The site on this TusA family sulfurtransferase posed a mixed chemical problem. Its largely helical surface set positive lysines and arginines beside acidic and hydrophobic side chains, so an antibody Fv had to accommodate both charges and nonpolar patches within a small area.

Target: MPVVRAKKEIRGLGNGDILEILATDPGSVKDIPAWANRVGHEFLETVDEDGLFRHYVKKSQKEEA

Starting Fv: VH: EVQLQQFGAELVKPGASVKISCKASGYTFTDDLMDWVKQSHGKSLEWIGDIFPGNGDTVYNQKFKGKATLTVDKSSSTAYMELRSLTSEDTAIYYCAREGDYGMEHWGQGTSVTVSS VL: DIVMTQSPSSLSVSAGEKVTMSCKSSQSLGSSFFGKGGAAWYQQKPGQPPKLLISGASDRLSGVPDRFTGSGSGTDFTLTISSVQAEDLAVYYCQNLTFSIPTFGAGTKLELK

This is the structural model for those sequences.
Amino acid sequence: MPVVRAKKEIRGLGNGDILEILATDPGSVKDIPAWANRVGHEFLETVDEDGLFRHYVKKSQKEEA
Amino acid sequence: EVQLQQFGAELVKPGASVKISCKASGYTFTDDLMDWVKQSHGKSLEWIGDIFPGNGDTVYNQKFKGKATLTVDKSSSTAYMELRSLTSEDTAIYYCAREGDYGMEHWGQGTSVTVSS
Amino acid sequence: DIVMTQSPSSLSVSAGEKVTMSCKSSQSLGSSFFGKGGAAWYQQKPGQPPKLLISGASDRLSGVPDRFTGSGSGTDFTLTISSVQAEDLAVYYCQNLTFSIPTFGAGTKLELK
Repeated sequence: MPVVRAKKEIRGLGNGDILEILATDPGSVKDIPAWANRVGHEFLETVDEDGLFRHYVKKSQKEEA
Repeated sequence: EVQLQQFGAELVKPGASVKISCKASGYTFTDDLMDWVKQSHGKSLEWIGDIFPGNGDTVYNQKFKGKATLTVDKSSSTAYMELRSLTSEDTAIYYCAREGDYGMEHWGQGTSVTVSS
Repeated sequence: DIVMTQSPSSLSVSAGEKVTMSCKSSQSLGSSFFGKGGAAWYQQKPGQPPKLLISGASDRLSGVPDRFTGSGSGTDFTLTISSVQAEDLAVYYCQNLTFSIPTFGAGTKLELK
């Protein structure tokens, strides 16, 4: 689940839409919120389902290059 | 087999505009970002911006805002970049590249733009 | 923007020798989510577009020979060619592969003696 896929997938969403990122690596619990904050999207929550992490990020209207 | 077809050369005068094309085949054009990259005379690479062909959404490197405009034609699976107000500093090879899961995995052969007086 | 600094600018070696080249980033590219870090390496042979060799600091793309090894993390990344062949004559670029905009190093030119 590389960073490149997440960047690509959120580009196909409309502003206010929510991206669900599925991960099994516990490191994702720290890295996904850090990514969302860095790129100007809104991290909403992580749900841990027996080692399957579901991360929810809301697309923002920030202008960034 | 993913292919990005670019045409080889453009000779243009200062102050003019040029529109270069990148025809994609071998994948679903609307599903992947198309990047544009400048390379001046075999020197380092500069990212210009990208476009998501599915909805036309673009992101530009701030350095190229006002210089480059990225568009697509979904019916022909073709990406375009227009460069305006050309100067000698715009002389370079311009690549299109498909963003895959690991980075810019597929590149066109490049279009050489030469701006001369 | 993340600045990618490559060294040396050129290398001249004989076929069969081991070469190592460096890429340093102005900010950490490391993430435990994506392994050792968000660096990519491209090979550009004369007259050709760049070719992606390594992603995620160390992951070889399909069809890339085993002699190419990416390593490093954080801000320090290395591309190693264990036994240089004539076909490896190229300029090698590193790229930040992070959530920032793509930026590239100035390249390391590999020449054969």

Binder residues are marked HC (heavy chain) or LC (light chain) and numbered sequentially along each chain; unmarked residues are the target's. All structures and outcomes here are model predictions, plausible but untested by experiment.

## Trial 1

HC L33Y with LC F33E ranked worse than the start. HC L33, in CDR-H1, had lain against K8 and R11, and LC F33, in CDR-L1, against S28, D31 and I32. The variant could not be placed reliably, and neither change could be blamed individually.

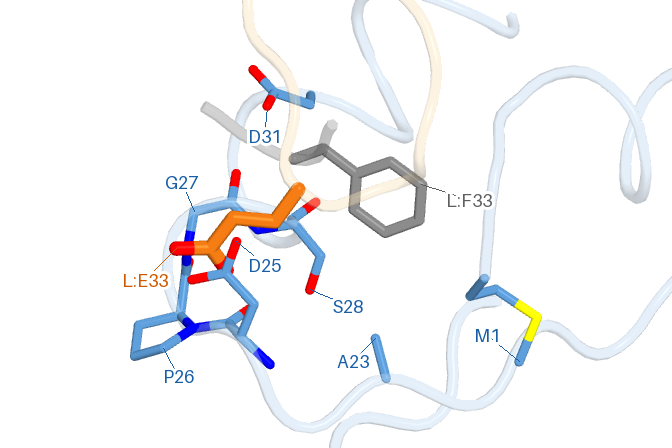
LC F33E laid onto the earlier pose near D25, S28 and D31, with the old side chain gray, the new one orange and target residues blue. Throughout, dashed lines are the polar contacts of just the one model drawn; the text counts only contacts that most of the models share.

## Trial 2

LC G35L with LC T98A raised predicted affinity and became the running best. Leucine gave CDR-L1 contacts with V3 and D31 where glycine had none that lasted, plausibly filling empty space. In CDR-L3, LC A98 only grazed V3 and W35, and the backbone hydrogen bonds from LC 98 and LC S100 to K7 disappeared. K7 instead formed a salt bridge with HC E99.

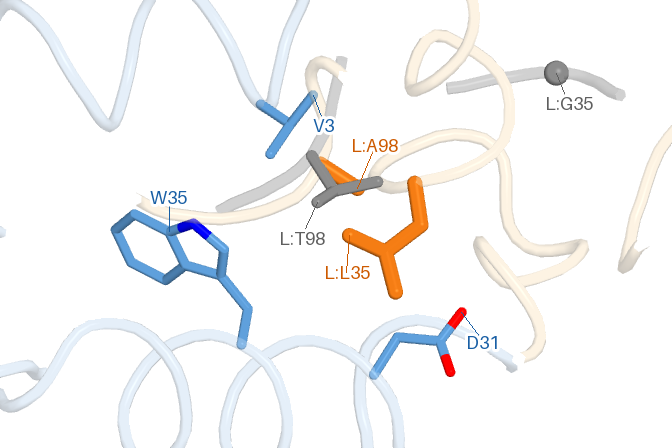
LC G35L and LC T98A near V3, D31 and W35, with the old binder laid onto the new pose.

## Trial 3

HC D101N with LC G30Y was far inferior by the score. HC D101, in CDR-H3, had formed salt bridges with R5 and K8, while LC G30 had only brushed D31. No dependable pose emerged. Lost charge pairing or crowding by tyrosine could have been responsible.

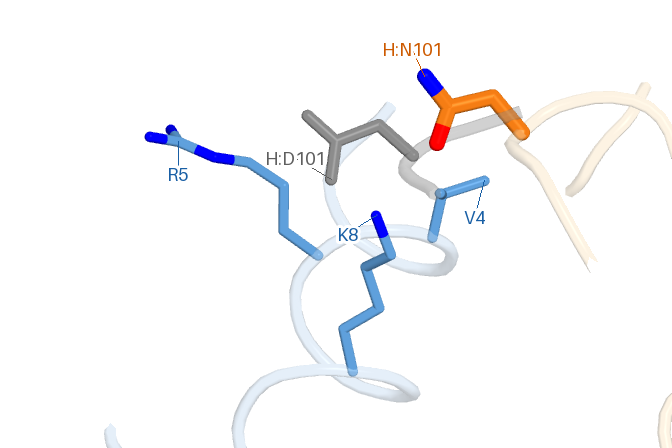
HC D101N beside V4, R5 and K8.

## Trial 4

LC F33E, now alone, ranked better and was carried forward. By this point the phenylalanine lay against P2 and D25. Glutamate kept the D25 contact and backbone hydrogen bond but left P2. An acid beside an acid did not explain the gain; new backbone bonds from LC L97 to K7 and LC A98 to W35 may have, although HC D101 lost its R5 salt bridge.

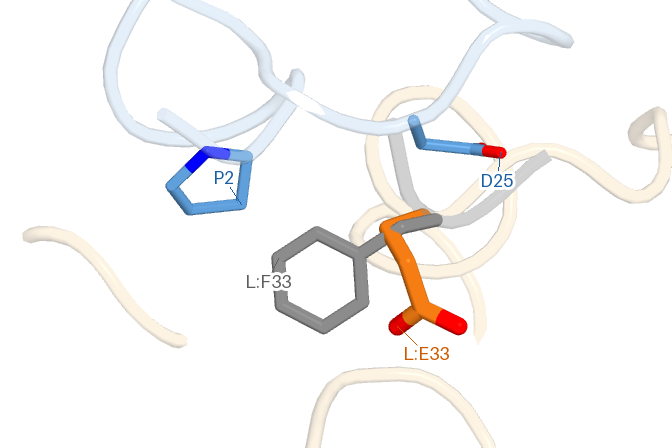
LC F33E beside P2 and D25.

## Trial 5

HC L33Q with LC L97F was expected to reduce affinity sharply. Glutamine traded packing on R11 for a hydrogen bond, and phenylalanine kept leucine's contacts with V4 and K7. However, HC V59 came away from R11 and HC E99 from V4, suggesting that the neighbors were disturbed.

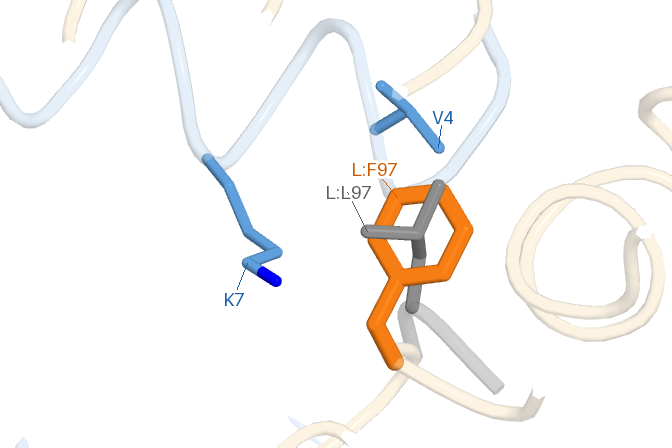
LC L97F beside V4 and K7.

## Trial 6

HC L33Y with LC S100F was predicted to be harmful. Tyrosine reached K8 as well as R11, and LC F100, where serine had been idle, lay against R38 and made a backbone bond to K7. Those gains were apparently outweighed as HC D32 lost its K8 salt bridge and HC F52 left R11 and G12.

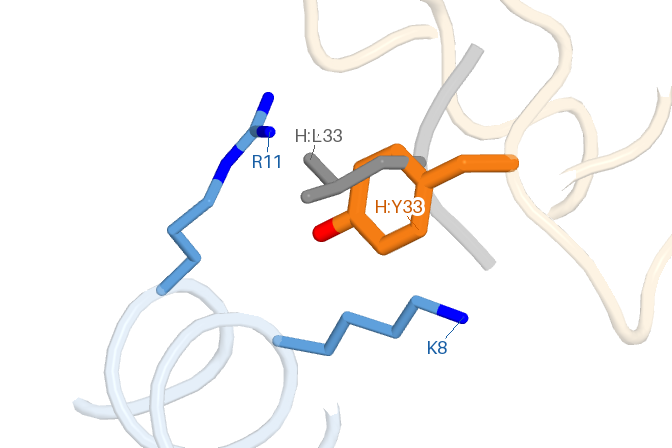
HC L33Y beside K8 and R11.

## Trial 7

HC D32V, HC D101M, LC S32R and LC F34R together ranked far worse, with no trustworthy pose. Both aspartates had paired with K8, and LC S32 had hydrogen-bonded to D31. LC F34 had nestled among P2, V3, A6, I21, I32 and W35, an unlikely home for a charge. Any of these changes could have contributed.

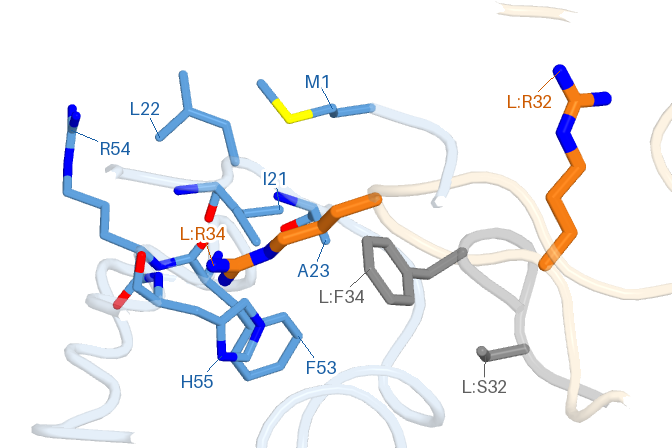
LC F34R and LC S32R laid onto the earlier pose near I21, A23 and F53.

## Trial 8

HC L33I, LC E33D, LC K36R and LC I101E were predicted to be harmless as a set, ranking about level, and were not kept. Isoleucine only skimmed K8 and R11. LC D33 retained the backbone bond to D25 but brought like charges close. LC 36 stayed off the target, and LC 101 lost its contact with A65.

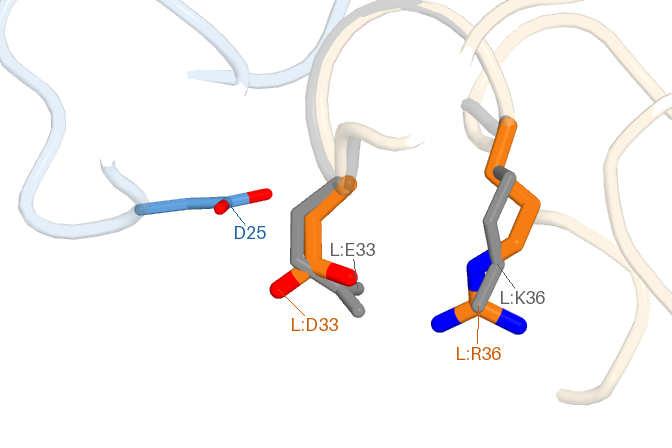
LC E33D and LC K36R, shown with D25.

## Trial 9

Predicted affinity fell with HC F52L, HC Y102R, LC S32T and LC G37Q. HC L52 kept R11 but lost G12, and HC R102 gave up a faint touch on V4. LC T32 kept one hydrogen bond to D31 but lost the backbone one, while LC Q37 settled against P2. The cost could not be assigned to one change.

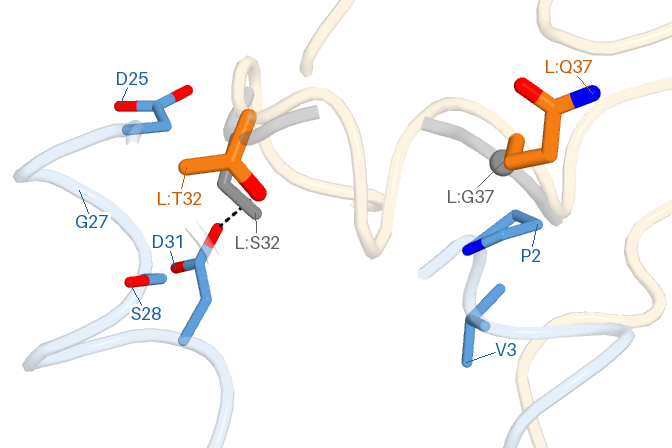
LC S32T and LC G37Q near P2, D25, G27 and D31.

## Trial 10

HC L33Y alone was inferior by the score. The ring again added K8 to leucine's R11 contact, but HC F52 lost R11 and G12, and HC N55 lost its bond to the R11 backbone. In this setting, tyrosine seemed to compete with CDR-H2 for room.

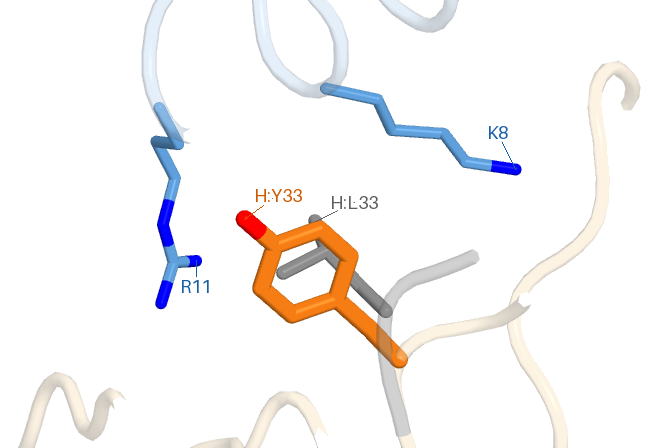
HC L33Y with K8 and R11.

## Trial 11

HC F52L with LC L29F was expected to enhance affinity and became the running best. The smaller CDR-H2 residue held R11 without G12. LC F29 lightly touched D31, which leucine had not, and LC A98 gained packing on V3. These modest shifts did not clearly explain the improvement.

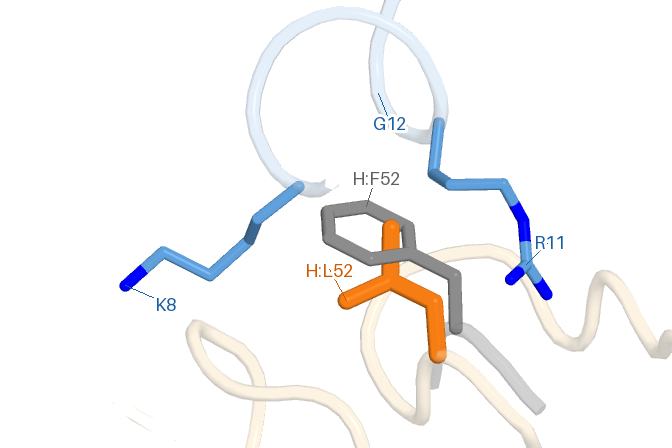
HC F52L near K8, R11 and G12.

## Trial 12

LC A98V ranked worse. Alanine had packed against V3 and made a backbone bond to W35; valine merely skirted V3, K7, W35 and V39. LC S31 also lost its backbone bond to D31. A branched side chain was probably too bulky here, consistent with the earlier gain that included replacing threonine.

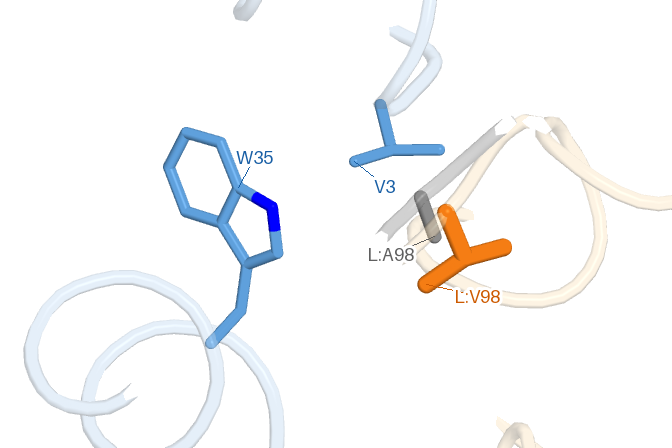
LC A98V beside V3 and W35.

## Trial 13

With LC F34V, predicted affinity fell steeply. Phenylalanine had filled the hydrophobic cluster around V3, I21 and W35 and shared a backbone bond with V3. Valine reached only S28 and I32, and new polar contacts elsewhere did not compensate. This isolated change suggested that the ring was an anchor.

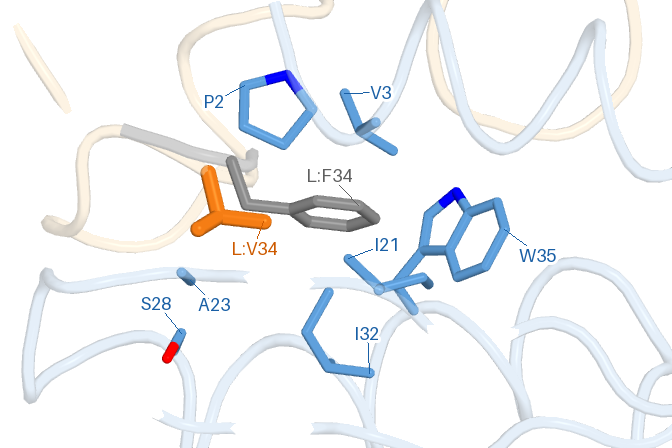
LC F34V among V3, I21, S28, I32 and W35.

## Trial 14

HC L33Y, HC G56D, LC D59N and LC S100F together were superior by the score and became the running best. Tyrosine packed along K8 and R11 and this time hydrogen-bonded to R11. LC F100 bonded to K7 through its backbone and covered R38 and V39. HC E99 and HC G100 gained backbone bonds to K8, while HC D32 lost K8, and HC L52 and HC N55 lost R11.

The tyrosine and phenylalanine pair had ranked worse in trial 6. The smaller HC L52 may have made tyrosine easier to accommodate, but LC F29 was also new since then, as were HC D56 and LC N59, which made no stable target contact.

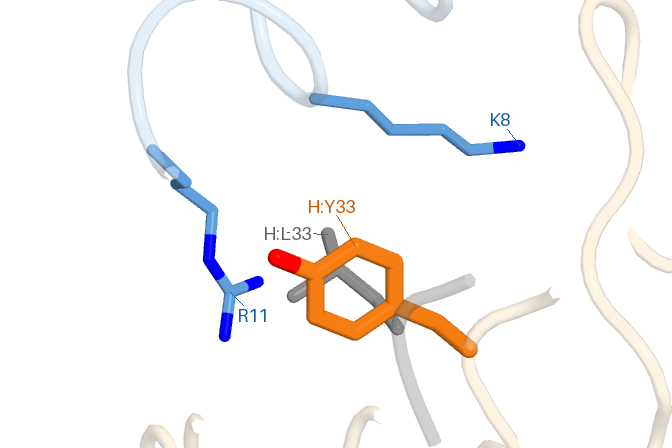
HC L33Y next to K8 and R11.

## Trial 15

LC L97W was predicted to be very harmful. Tryptophan preserved the V4 packing and K7 backbone bond, but HC D101 lost R5 and its K8 salt bridge, and HC E99 lost its backbone bond to K8. As with phenylalanine in trial 5, extra bulk probably displaced CDR-H3.

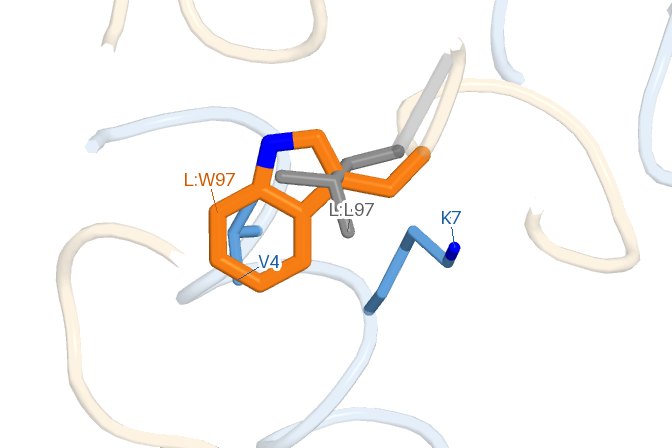
LC L97W beside V4 and K7.

## Trial 16

HC D50G, LC S32T, LC L35K and LC A98Q ranked far worse, and the pose became uncertain. The set removed a salt bridge to R11, altered a hydrogen-bond partner of D31, put charge where leucine had met V3, D31 and W35, and enlarged the alanine beside V3. Their separate effects were unresolved.

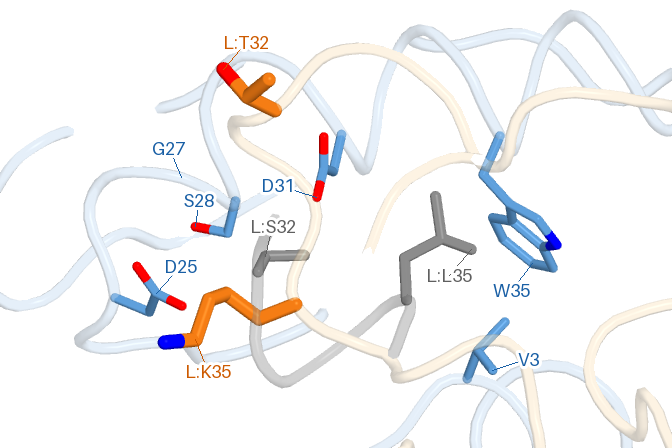
LC S32T and LC L35K laid onto the earlier pose near V3, D31 and W35.

## What the predictions favored

The trial 14 design was best overall, ranking far above the start with a confidently modelled interface. It carried HC L33Y, F52L and G56D, and LC L29F, F33E, G35L, D59N, T98A and S100F.

Final Fv: VH: EVQLQQFGAELVKPGASVKISCKASGYTFTDDYMDWVKQSHGKSLEWIGDILPGNDDTVYNQKFKGKATLTVDKSSSTAYMELRSLTSEDTAIYYCAREGDYGMEHWGQGTSVTVSS VL: DIVMTQSPSSLSVSAGEKVTMSCKSSQSFGSSEFLKGGAAWYQQKPGQPPKLLISGASNRLSGVPDRFTGSGSGTDFTLTISSVQAEDLAVYYCQNLAFFIPTFGAGTKLELK

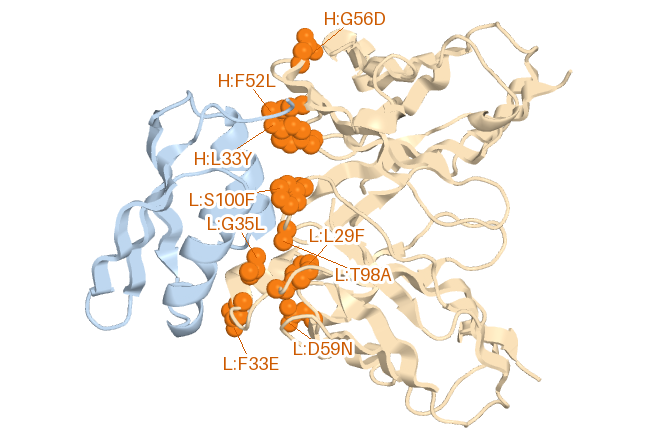
The whole final complex, with the target pale blue, the binder pale orange and side chains that differ from the start as orange spheres.

The predictions favored heavy-chain acids facing the target's basic helix: HC D50 and HC D57 at R11, and HC D101 at K8. HC Y33 suited K8 and R11 only in combination with other changes.

On the light chain, they favored an aromatic anchor at LC 34, leucine at LC 35 against V3 and W35, and small polar LC S32 at D31. Glutamate outranked phenylalanine at LC 33 in the later pose. CDR-L3 did best with leucine at LC 97, alanine at LC 98, and phenylalanines at LC 99 and LC 100 over W35, R38 and V39.

The clearest things to avoid were shrinking LC F34 and enlarging LC L97 or LC A98. Removing the acids at HC 50 or HC 101 also looked costly, though this was tested only alongside other changes.